# Shaping a minibinder for a Thoeris anti-defense 2-like protein

The target is a Thoeris anti-defense 2-like domain-containing protein.

Target sequence (possibly one domain of the protein): MKFGLALKAMKEGKKVKLPEWEGYWIWDNEKESIFMHCKDGKVLDIRETQDVYFTFSNVAREDWEVLE

Starting minibinder sequence: NNNMTPEEKEKKKLKKDVEALAAAVINLIENVDEEIIEEFKKDFKKLVEAIDGLTKEQVVDKIEPILKKLARKAKADWSDLQFLLRLFRALLMQ

In silico complex, binder last:
């Protein structure tokens, strides 16, 4: 699915991922942001990533999956 | 060329980052009239062409009305576009 539907799913409390990921993204209603659950168990606010191009390249992907 | 000043490298990166935001926005609001998408692309292209004379903050300020117009014309959820813009600002201004 494209990111618009993935974001809607996250805002409904669902986890989303790209196919190659072992981690996933979730929405935090209080912070109004995406939290990235990484393979190594780290949880990072997406606003704290350092690479604009890479971040928005992921958002531009069309193969998002809902985990639950 | 490989002899670009730090300022020239920063502007080239800023152009690349703005273009990545535009692609992400299109992917968020896809299935909209192609005429609306083309107008959005034209607005962003004009911004990129002007970017050498703008600060990062001025770039973000100029993106906002483009996204608001797109949301209105595409009947898209402004909160989703607003989130992408706030994310872009947060990453850009680090």
């Amino acid at each position: 699915m494209k990111f618009g539907l993935a974001l809607k799913a996250m805002k409904e409390g669902k986890k989303v991922k790209l196919p190659e990921w072992e981690g996933y993204w979730i929405w935090d209603n209080e912070k109004e942001s995406i939290f990235m659950h990484c393979k190594d168990g780290k949880v990072l606010d997406i606003r704290e990533t350092q690479d604009v191009y890479f971040t928005f390249s992921n958002v531009a992907r069309e193969d998002w999956e809902v985990l639950e | 060329n490989n002899n670009m000043t730090p300022e020239e490298k920063e502007k080239k990166k800023l152009k690349k980052d703005v273009e990545a935001l535009a692609a992400a926005v299109i992917n968020l609001i896809e299935n909209v009239d192609e005429e609306i998408i083309e107008e959005f692309k034209k607005d962003f292209k004009k911004l990129v062409e002007a970017i050498d004379g703008l600060t990062k903050e001025q770039v973000v300020d100029k993106i906002e009305p483009i996204l608001k117009k797109l949301a209105r014309k595409a009947k898209a959820d402004w909160s989703d576009l607003q989130f992408l813009l706030r994310l872009f600002r947060a990453l850009l201004m680090q």

All structures and binding effects here are computed rather than measured.

## The target's Ala60 rim and Phe56 patch

Problem: Does the binder's Asn27Asp variant weaken or strengthen its association with the target?

Solution: It is predicted to weaken it. Asn27, on binder helix 1, hydrogen-bonds to the backbone of target Val59, Ala60 and Arg61. Aspartate has a similar shape but lacks the amide hydrogen donor. The bonds disappear and a negative charge lands near target Glu62, both plausible costs. The starting sequence remains the working design, on which variants are built until one does better.

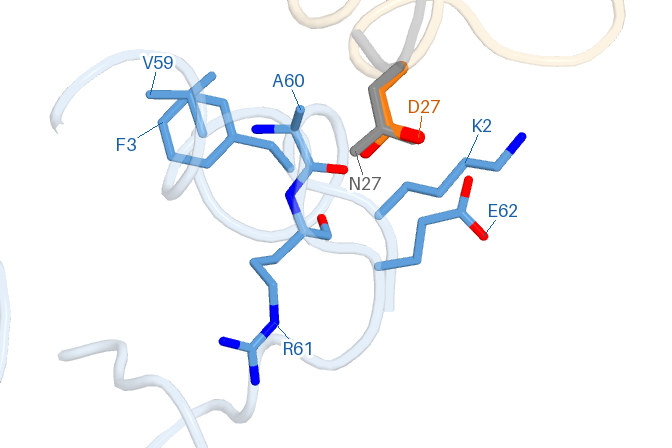
Asn27Asp near target Val59, Ala60, Arg61 and Glu62, with the old side chain in gray, the new one in orange and target residues in blue. Only one of the repeated predictions is pictured each time, with dashes for its possible hydrogen bonds; some don't hold up in repeat predictions, and the text doesn't count them.

Problem: Does Phe88Asp reduce the binder's affinity for the target?

Solution: Yes, predicted affinity falls. Phe88, on binder helix 4, rests against target Val52 and Phe56, while aspartate reaches only Phe56. Trading a broad nonpolar ring for a charge that prefers water probably explains the loss. Phe88 stays.

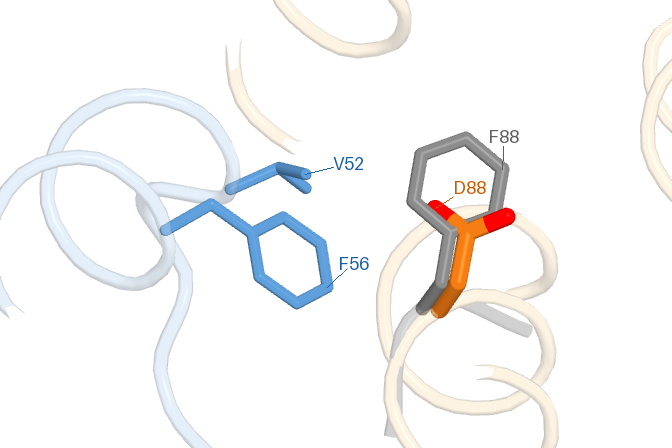
Phe88Asp beside target Val52 and Phe56.

Problem: Does Ala20Gly/Leu21Pro strengthen binding to the target?

Solution: No, modelled binding gets weaker. On binder helix 1, Gly20 loses alanine's contact with target Tyr53, although Pro21 still meets target Phe56 as leucine does. Binder Asn27 also loses some of its hydrogen bonds. Glycine and proline both tend to destabilize helices, so either could be responsible, and neither is kept.

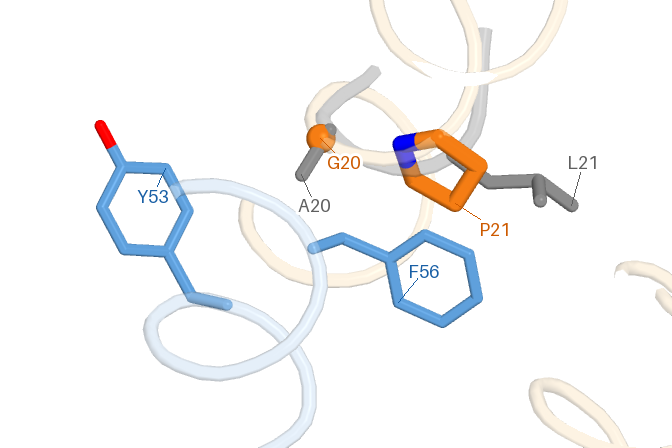
Ala20Gly/Leu21Pro with target Tyr53 and Phe56.

## Along binder helix 4

Problem: Does Ser79Trp improve binding to the target?

Solution: No, the prediction is roughly neutral. Binder Ser79 only grazes target Lys11, and tryptophan finds no lasting partner. Elsewhere, new backbone hydrogen bonds come with the loss of a salt bridge between binder Arg86 and target Glu32. A large ring seems to offer little with nothing to lean on, and Ser79 stays.

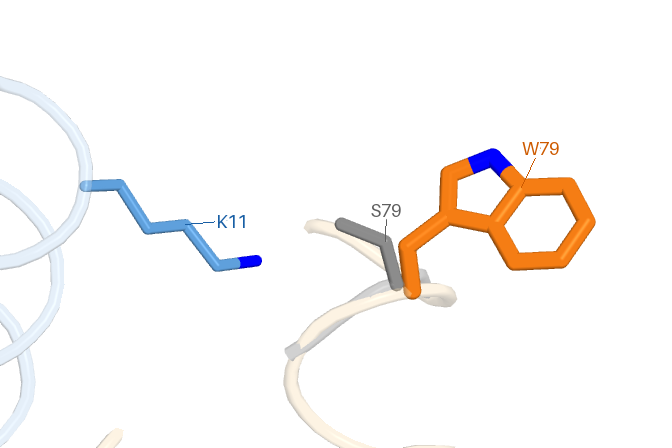
Ser79Trp near target Lys11.

Problem: Does the Lys16Phe/Leu91Trp variant weaken or strengthen the association?

Solution: It weakens it greatly in the prediction. Phe16, on binder helix 1, keeps lysine's contact with target Tyr53. Binder Leu91 sits among target Arg47, Thr49, Val52 and Thr55, and tryptophan retains these partners while adding backbone hydrogen bonds. It also reaches target Phe56, which binder Leu84 and Leu87 stop touching. The ring may crowd out its neighbors, though the two changes cannot be judged separately. Both are dropped.

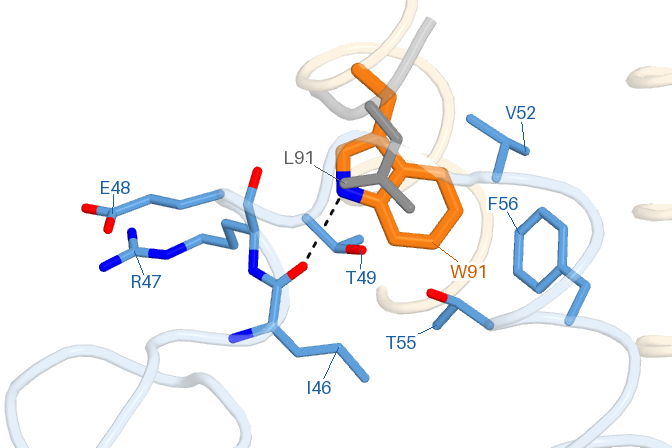
Leu91Trp among target Ile46, Arg47, Thr49, Val52, Thr55 and Phe56.

## The contact face of binder helix 1

Problem: Does Asn27Ser/Leu28Tyr reduce the binder's affinity?

Solution: No, it raises the predicted affinity, and this variant becomes the working design. Binder Ser27 keeps hydrogen bonds to the backbone of target Ala60 and Arg61. Tyr28 touches target Gly4 but loses leucine's contact with Phe3, while binder Ala24 gains a contact with target Ala60. A compact hydroxyl may suit this stretch of backbone, but the gain belongs to the pair.

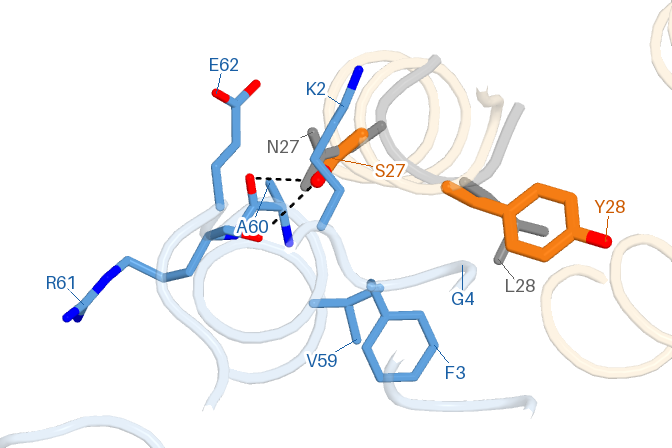
Asn27Ser/Leu28Tyr with target Phe3, Gly4, Ala60 and Arg61.

Problem: Does Ala20Phe/Ala24Met strengthen binding?

Solution: No, computed binding gets much weaker. Binder Phe20 still meets target Tyr53, and Met24 still meets target Phe56 and Val59. However, binder Lys16 loses Tyr53, and binder positions 24 and 27 both lose target Ala60. One or both larger side chains may prop the helix away from the surface. The alanines stay.

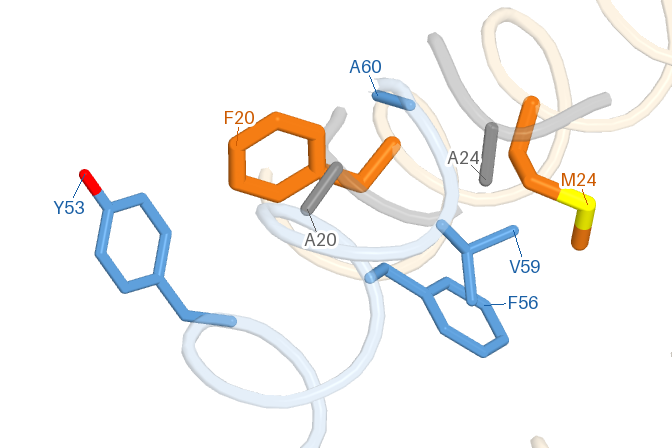
Ala20Phe/Ala24Met against target Tyr53, Phe56, Val59 and Ala60.

Problem: Does Leu21Lys improve binding?

Solution: No, it makes predicted binding far worse. Both side chains touch target Phe56, so the contacts alone do not explain the drop. A likely cost is placing lysine's charge in a nonpolar patch with little water to stabilize it. The binder keeps Leu21.

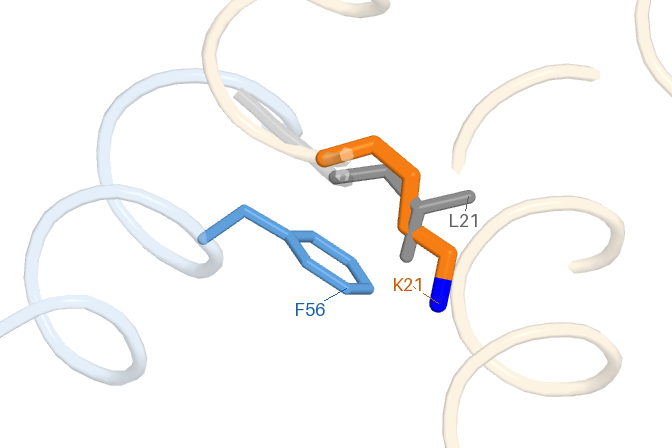
Leu21Lys beside target Phe56.

## The flanks at target Arg47 and Gly4

Problem: Does the Leu87Glu variant weaken or strengthen the association?

Solution: It sharply weakens the modelled association. Leu87, on binder helix 4, lies against target Ile46, Arg47 and Phe56. Glutamate keeps only Arg47 and comes close to the negatively charged target Asp45. Lost hydrophobic contact and charge repulsion probably outweigh any attraction to the arginine. Leu87 stays.

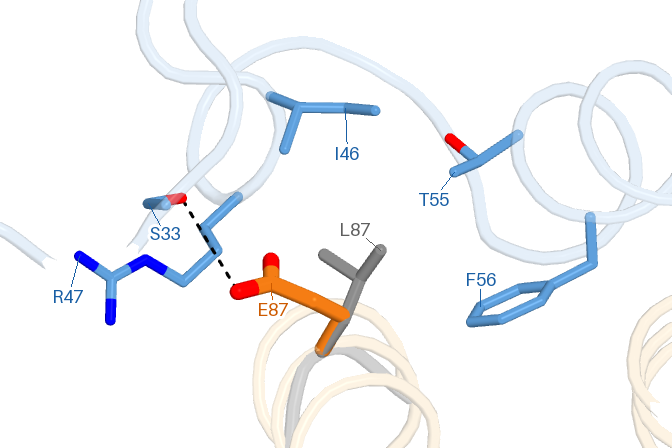
Leu87Glu near target Ile46, Arg47 and Phe56.

Problem: Does Tyr28Ala reduce the binder's affinity?

Solution: No, predicted affinity rises, and Ala28 joins Ser27 in the working design. Tyrosine rests on target Gly4, whereas alanine only brushes Phe3 and Gly4. The new contacts come from its neighbors: the backbone of binder Ile26 hydrogen-bonds to target Lys2, and binder Ser27 gains bonds to the backbone of target Phe3 and Gly4 while losing the one to Ala60. Removing bulk probably lets the end of helix 1 settle closer.

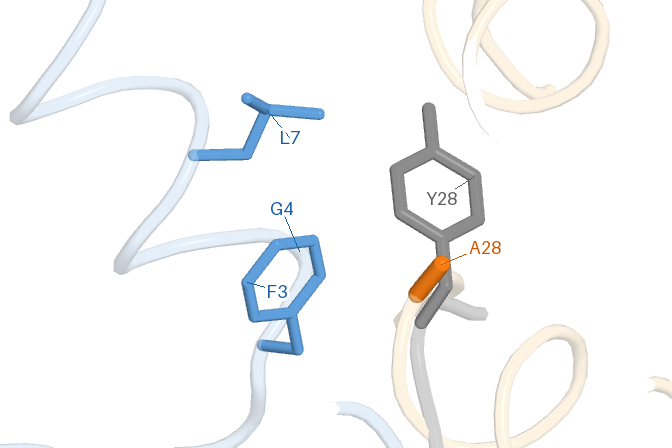
Tyr28Ala with target Phe3, Gly4 and Leu7.

Problem: Does Leu91Tyr strengthen binding?

Solution: No, binding is predicted to get much weaker. Tyrosine keeps leucine's partners, reaches target Phe56 and adds hydrogen bonds to target Ile46, Thr49 and Thr55. Yet binder Asp17 and Gln94 lose hydrogen bonds to the target's backbone, and binder Ala24 loses target Ala60. As in the tryptophan variant, a large ring seems to gain local contacts at the expense of the wider fit. Leu91 stays.

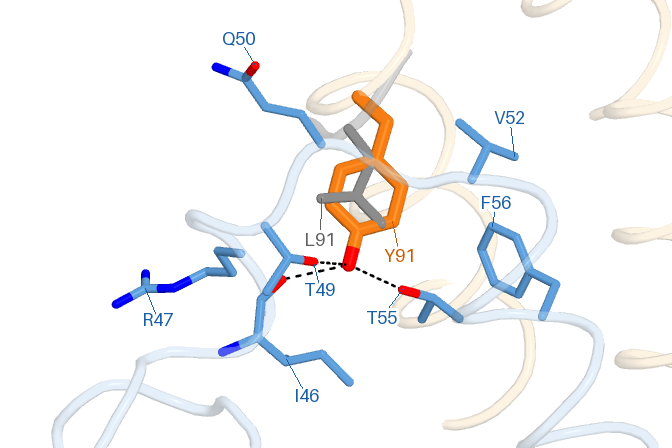
Leu91Tyr among target Ile46, Arg47, Thr49, Thr55 and Phe56.

## Around target Val52 and Tyr53, and out to the binder's loops

Problem: Does Lys13Met/Leu92Asp improve binding?

Solution: No, it makes computed binding worse. Binder position 13, on helix 1, has no lasting target contact either way, and position 92, on helix 4, only skims target Val52 with either residue. The contacts do not explain the loss or show which change causes it. Neither is kept.

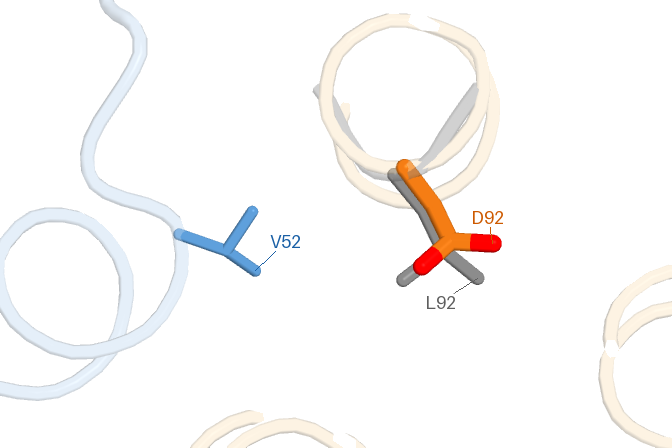
Leu92Asp near target Val52.

Problem: Does the Lys16Arg/Leu21Val variant weaken or strengthen the association?

Solution: In the prediction, it does neither. Binder Arg16 preserves the contact with target Tyr53, and Val21 the one with target Phe56. Set beside Leu21Lys, this suggests that position 21 needs nonpolar character more than leucine's exact shape, provided the residue can fit a helix. The working design is unchanged.

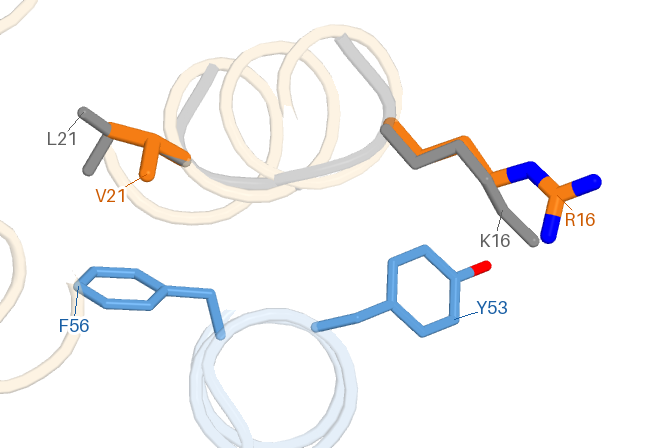
Lys16Arg/Leu21Val with target Tyr53 and Phe56.

Problem: Does Asp52Pro reduce the binder's affinity?

Solution: No, it leaves predicted affinity about as it is. This binder loop position has no stable contact with the target before or after, and loops often accommodate proline more readily than helices do. The change is not carried forward.

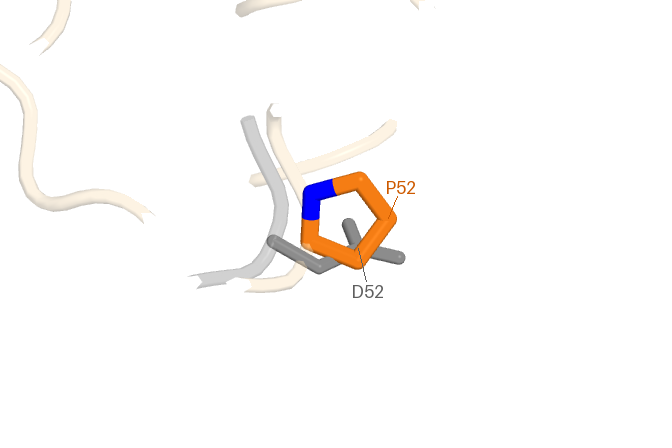
Asp52Pro on the binder, with no target residue close enough to be drawn.

Problem: Does Lys16Met/Phe88Met strengthen binding?

Solution: No, modelled binding stays about the same. Binder Met16 still touches target Tyr53, and Met88 keeps both target Val52 and Phe56, although binder Leu84 loses Phe56. Unlike aspartate, methionine apparently supplies enough nonpolar surface to stand in for the ring at position 88. The working design keeps Lys16 and Phe88.

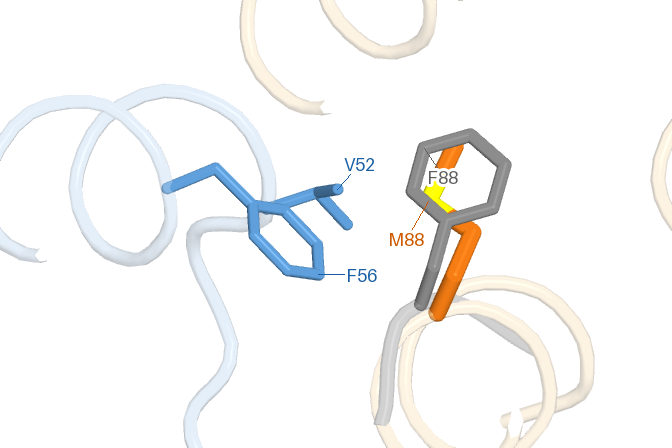
Phe88Met beside target Val52 and Phe56.

Problem: Does Asp33Pro improve binding?

Solution: No, it is predicted to be roughly neutral. Neither residue makes a lasting target contact from this binder loop, so stiffening the backbone here seems to matter little to the interface. Asp33 stays.

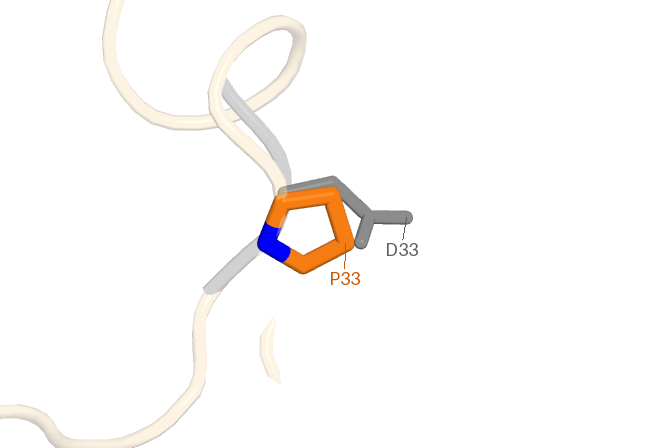
Asp33Pro on the binder, with no target residue near enough to appear.

## The late turns of binder helices 1 and 4

Problem: Does the Ser27Trp/Phe83His variant weaken or strengthen the association?

Solution: It greatly weakens the predicted association. The binder cannot be placed reliably on the target, so the new contacts are unknown. In the working design, Ser27 sits in a network of hydrogen bonds to the target's backbone, and Phe83 lies on target Trp27, Ser33 and Ile34. Tryptophan could overfill the first site, and the more polar histidine could suit the second less well, but neither effect is isolated. Both changes are dropped.

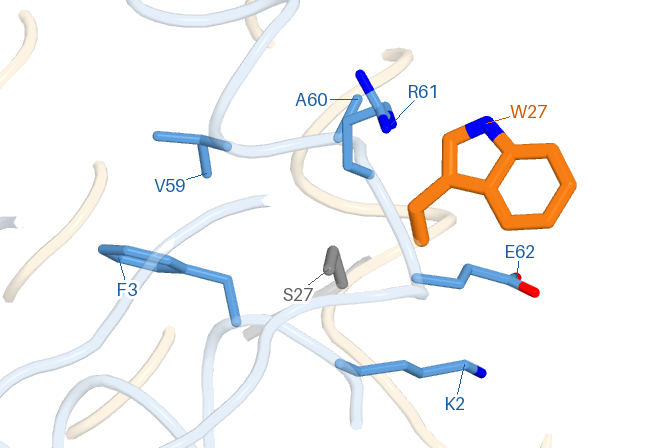
Ser27Trp with target Lys2, Phe3, Val59, Ala60 and Arg61.

Problem: Does Lys16Met/Leu91Thr reduce the binder's affinity?

Solution: No, computed affinity holds about level. Binder Met16 again keeps target Tyr53. Thr91 retains target Arg47 but gives up Thr49, Val52 and Thr55, while binder Gln94 picks up target Glu48. At least alongside Met16, position 91 appears to tolerate a smaller residue much better than a large ring. The working design stays as it is.

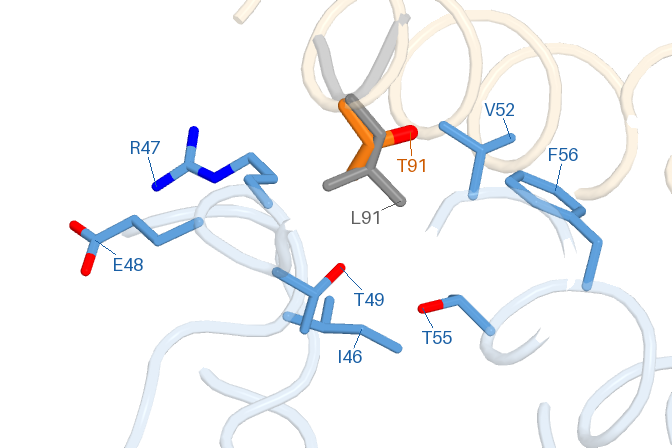
Leu91Thr among target Arg47, Thr49, Val52 and Thr55.

Problem: Does Leu87Val strengthen binding?

Solution: No, expected binding stays about the same. Binder Val87 loses target Arg47 but keeps Ile46 and Phe56, the reverse of what glutamate does here. The comparison suggests that the nonpolar partners are the ones that count. Leu87 is retained.

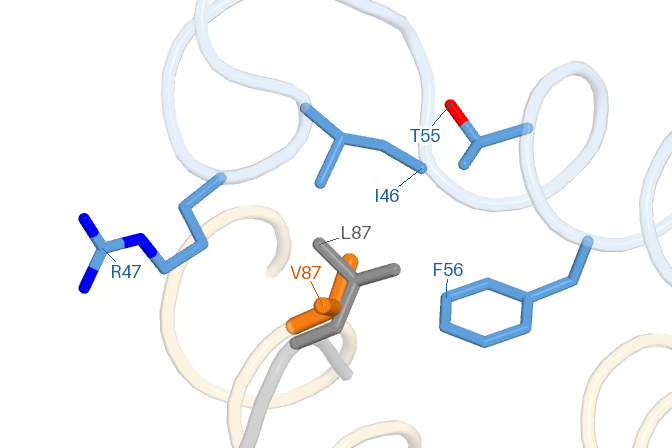
Leu87Val near target Ile46, Arg47 and Phe56.

## The whole interface

The best design carries Asn27Ser/Leu28Ala relative to the start, with position 28 arriving by way of tyrosine. It is predicted to bind far better than the starting minibinder, and its interface is modelled with confidence.

Final sequence: NNNMTPEEKEKKKLKKDVEALAAAVISAIENVDEEIIEEFKKDFKKLVEAIDGLTKEQVVDKIEPILKKLARKAKADWSDLQFLLRLFRALLMQ

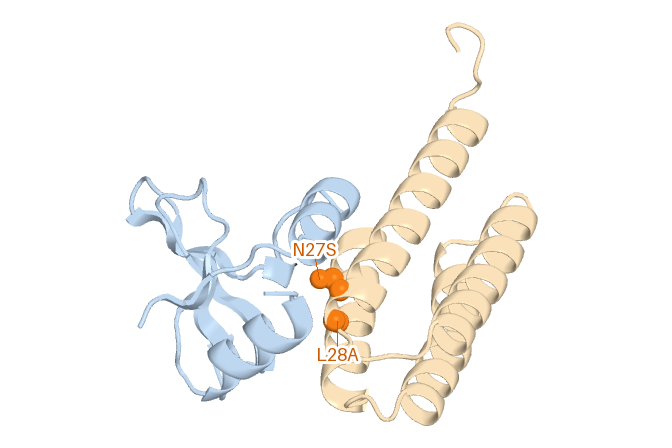
The final complex, with the target in pale blue, the binder in pale orange and the Asn27Ser/Leu28Ala side chains as orange spheres.

The predictions favor a nonpolar center around target Phe56, supplied by binder positions 21, 24, 84, 87 and 88. There is some freedom of shape: valine is tolerated at 87 and, in paired variants, so are valine at 21 and methionine at 88. Lysine at 21, glutamate at 87 and aspartate at 88 each lower predicted affinity, so charge is best kept out of this patch.

Around that center, binder position 16 accepts long side chains such as lysine, arginine or methionine against target Tyr53. The best design also keeps Phe83 on target Trp27 and a salt bridge from Asp80 to target Lys11, though neither is tested alone. At binder position 91, the predictions favor leucine or the smaller threonine over a bulky aromatic ring, even one that adds hydrogen bonds.

Along binder helix 1, they favor small side chains: alanine at 20, 24 and 28, and serine at 27 to bond with the target's backbone. Variants that add bulk to this face, bring in glycine and proline, or place a negative charge near target Glu62 are ones to avoid. This target appears to want a close-lying helix that can reach its backbone, next to a hydrophobic center that is filled without being crowded.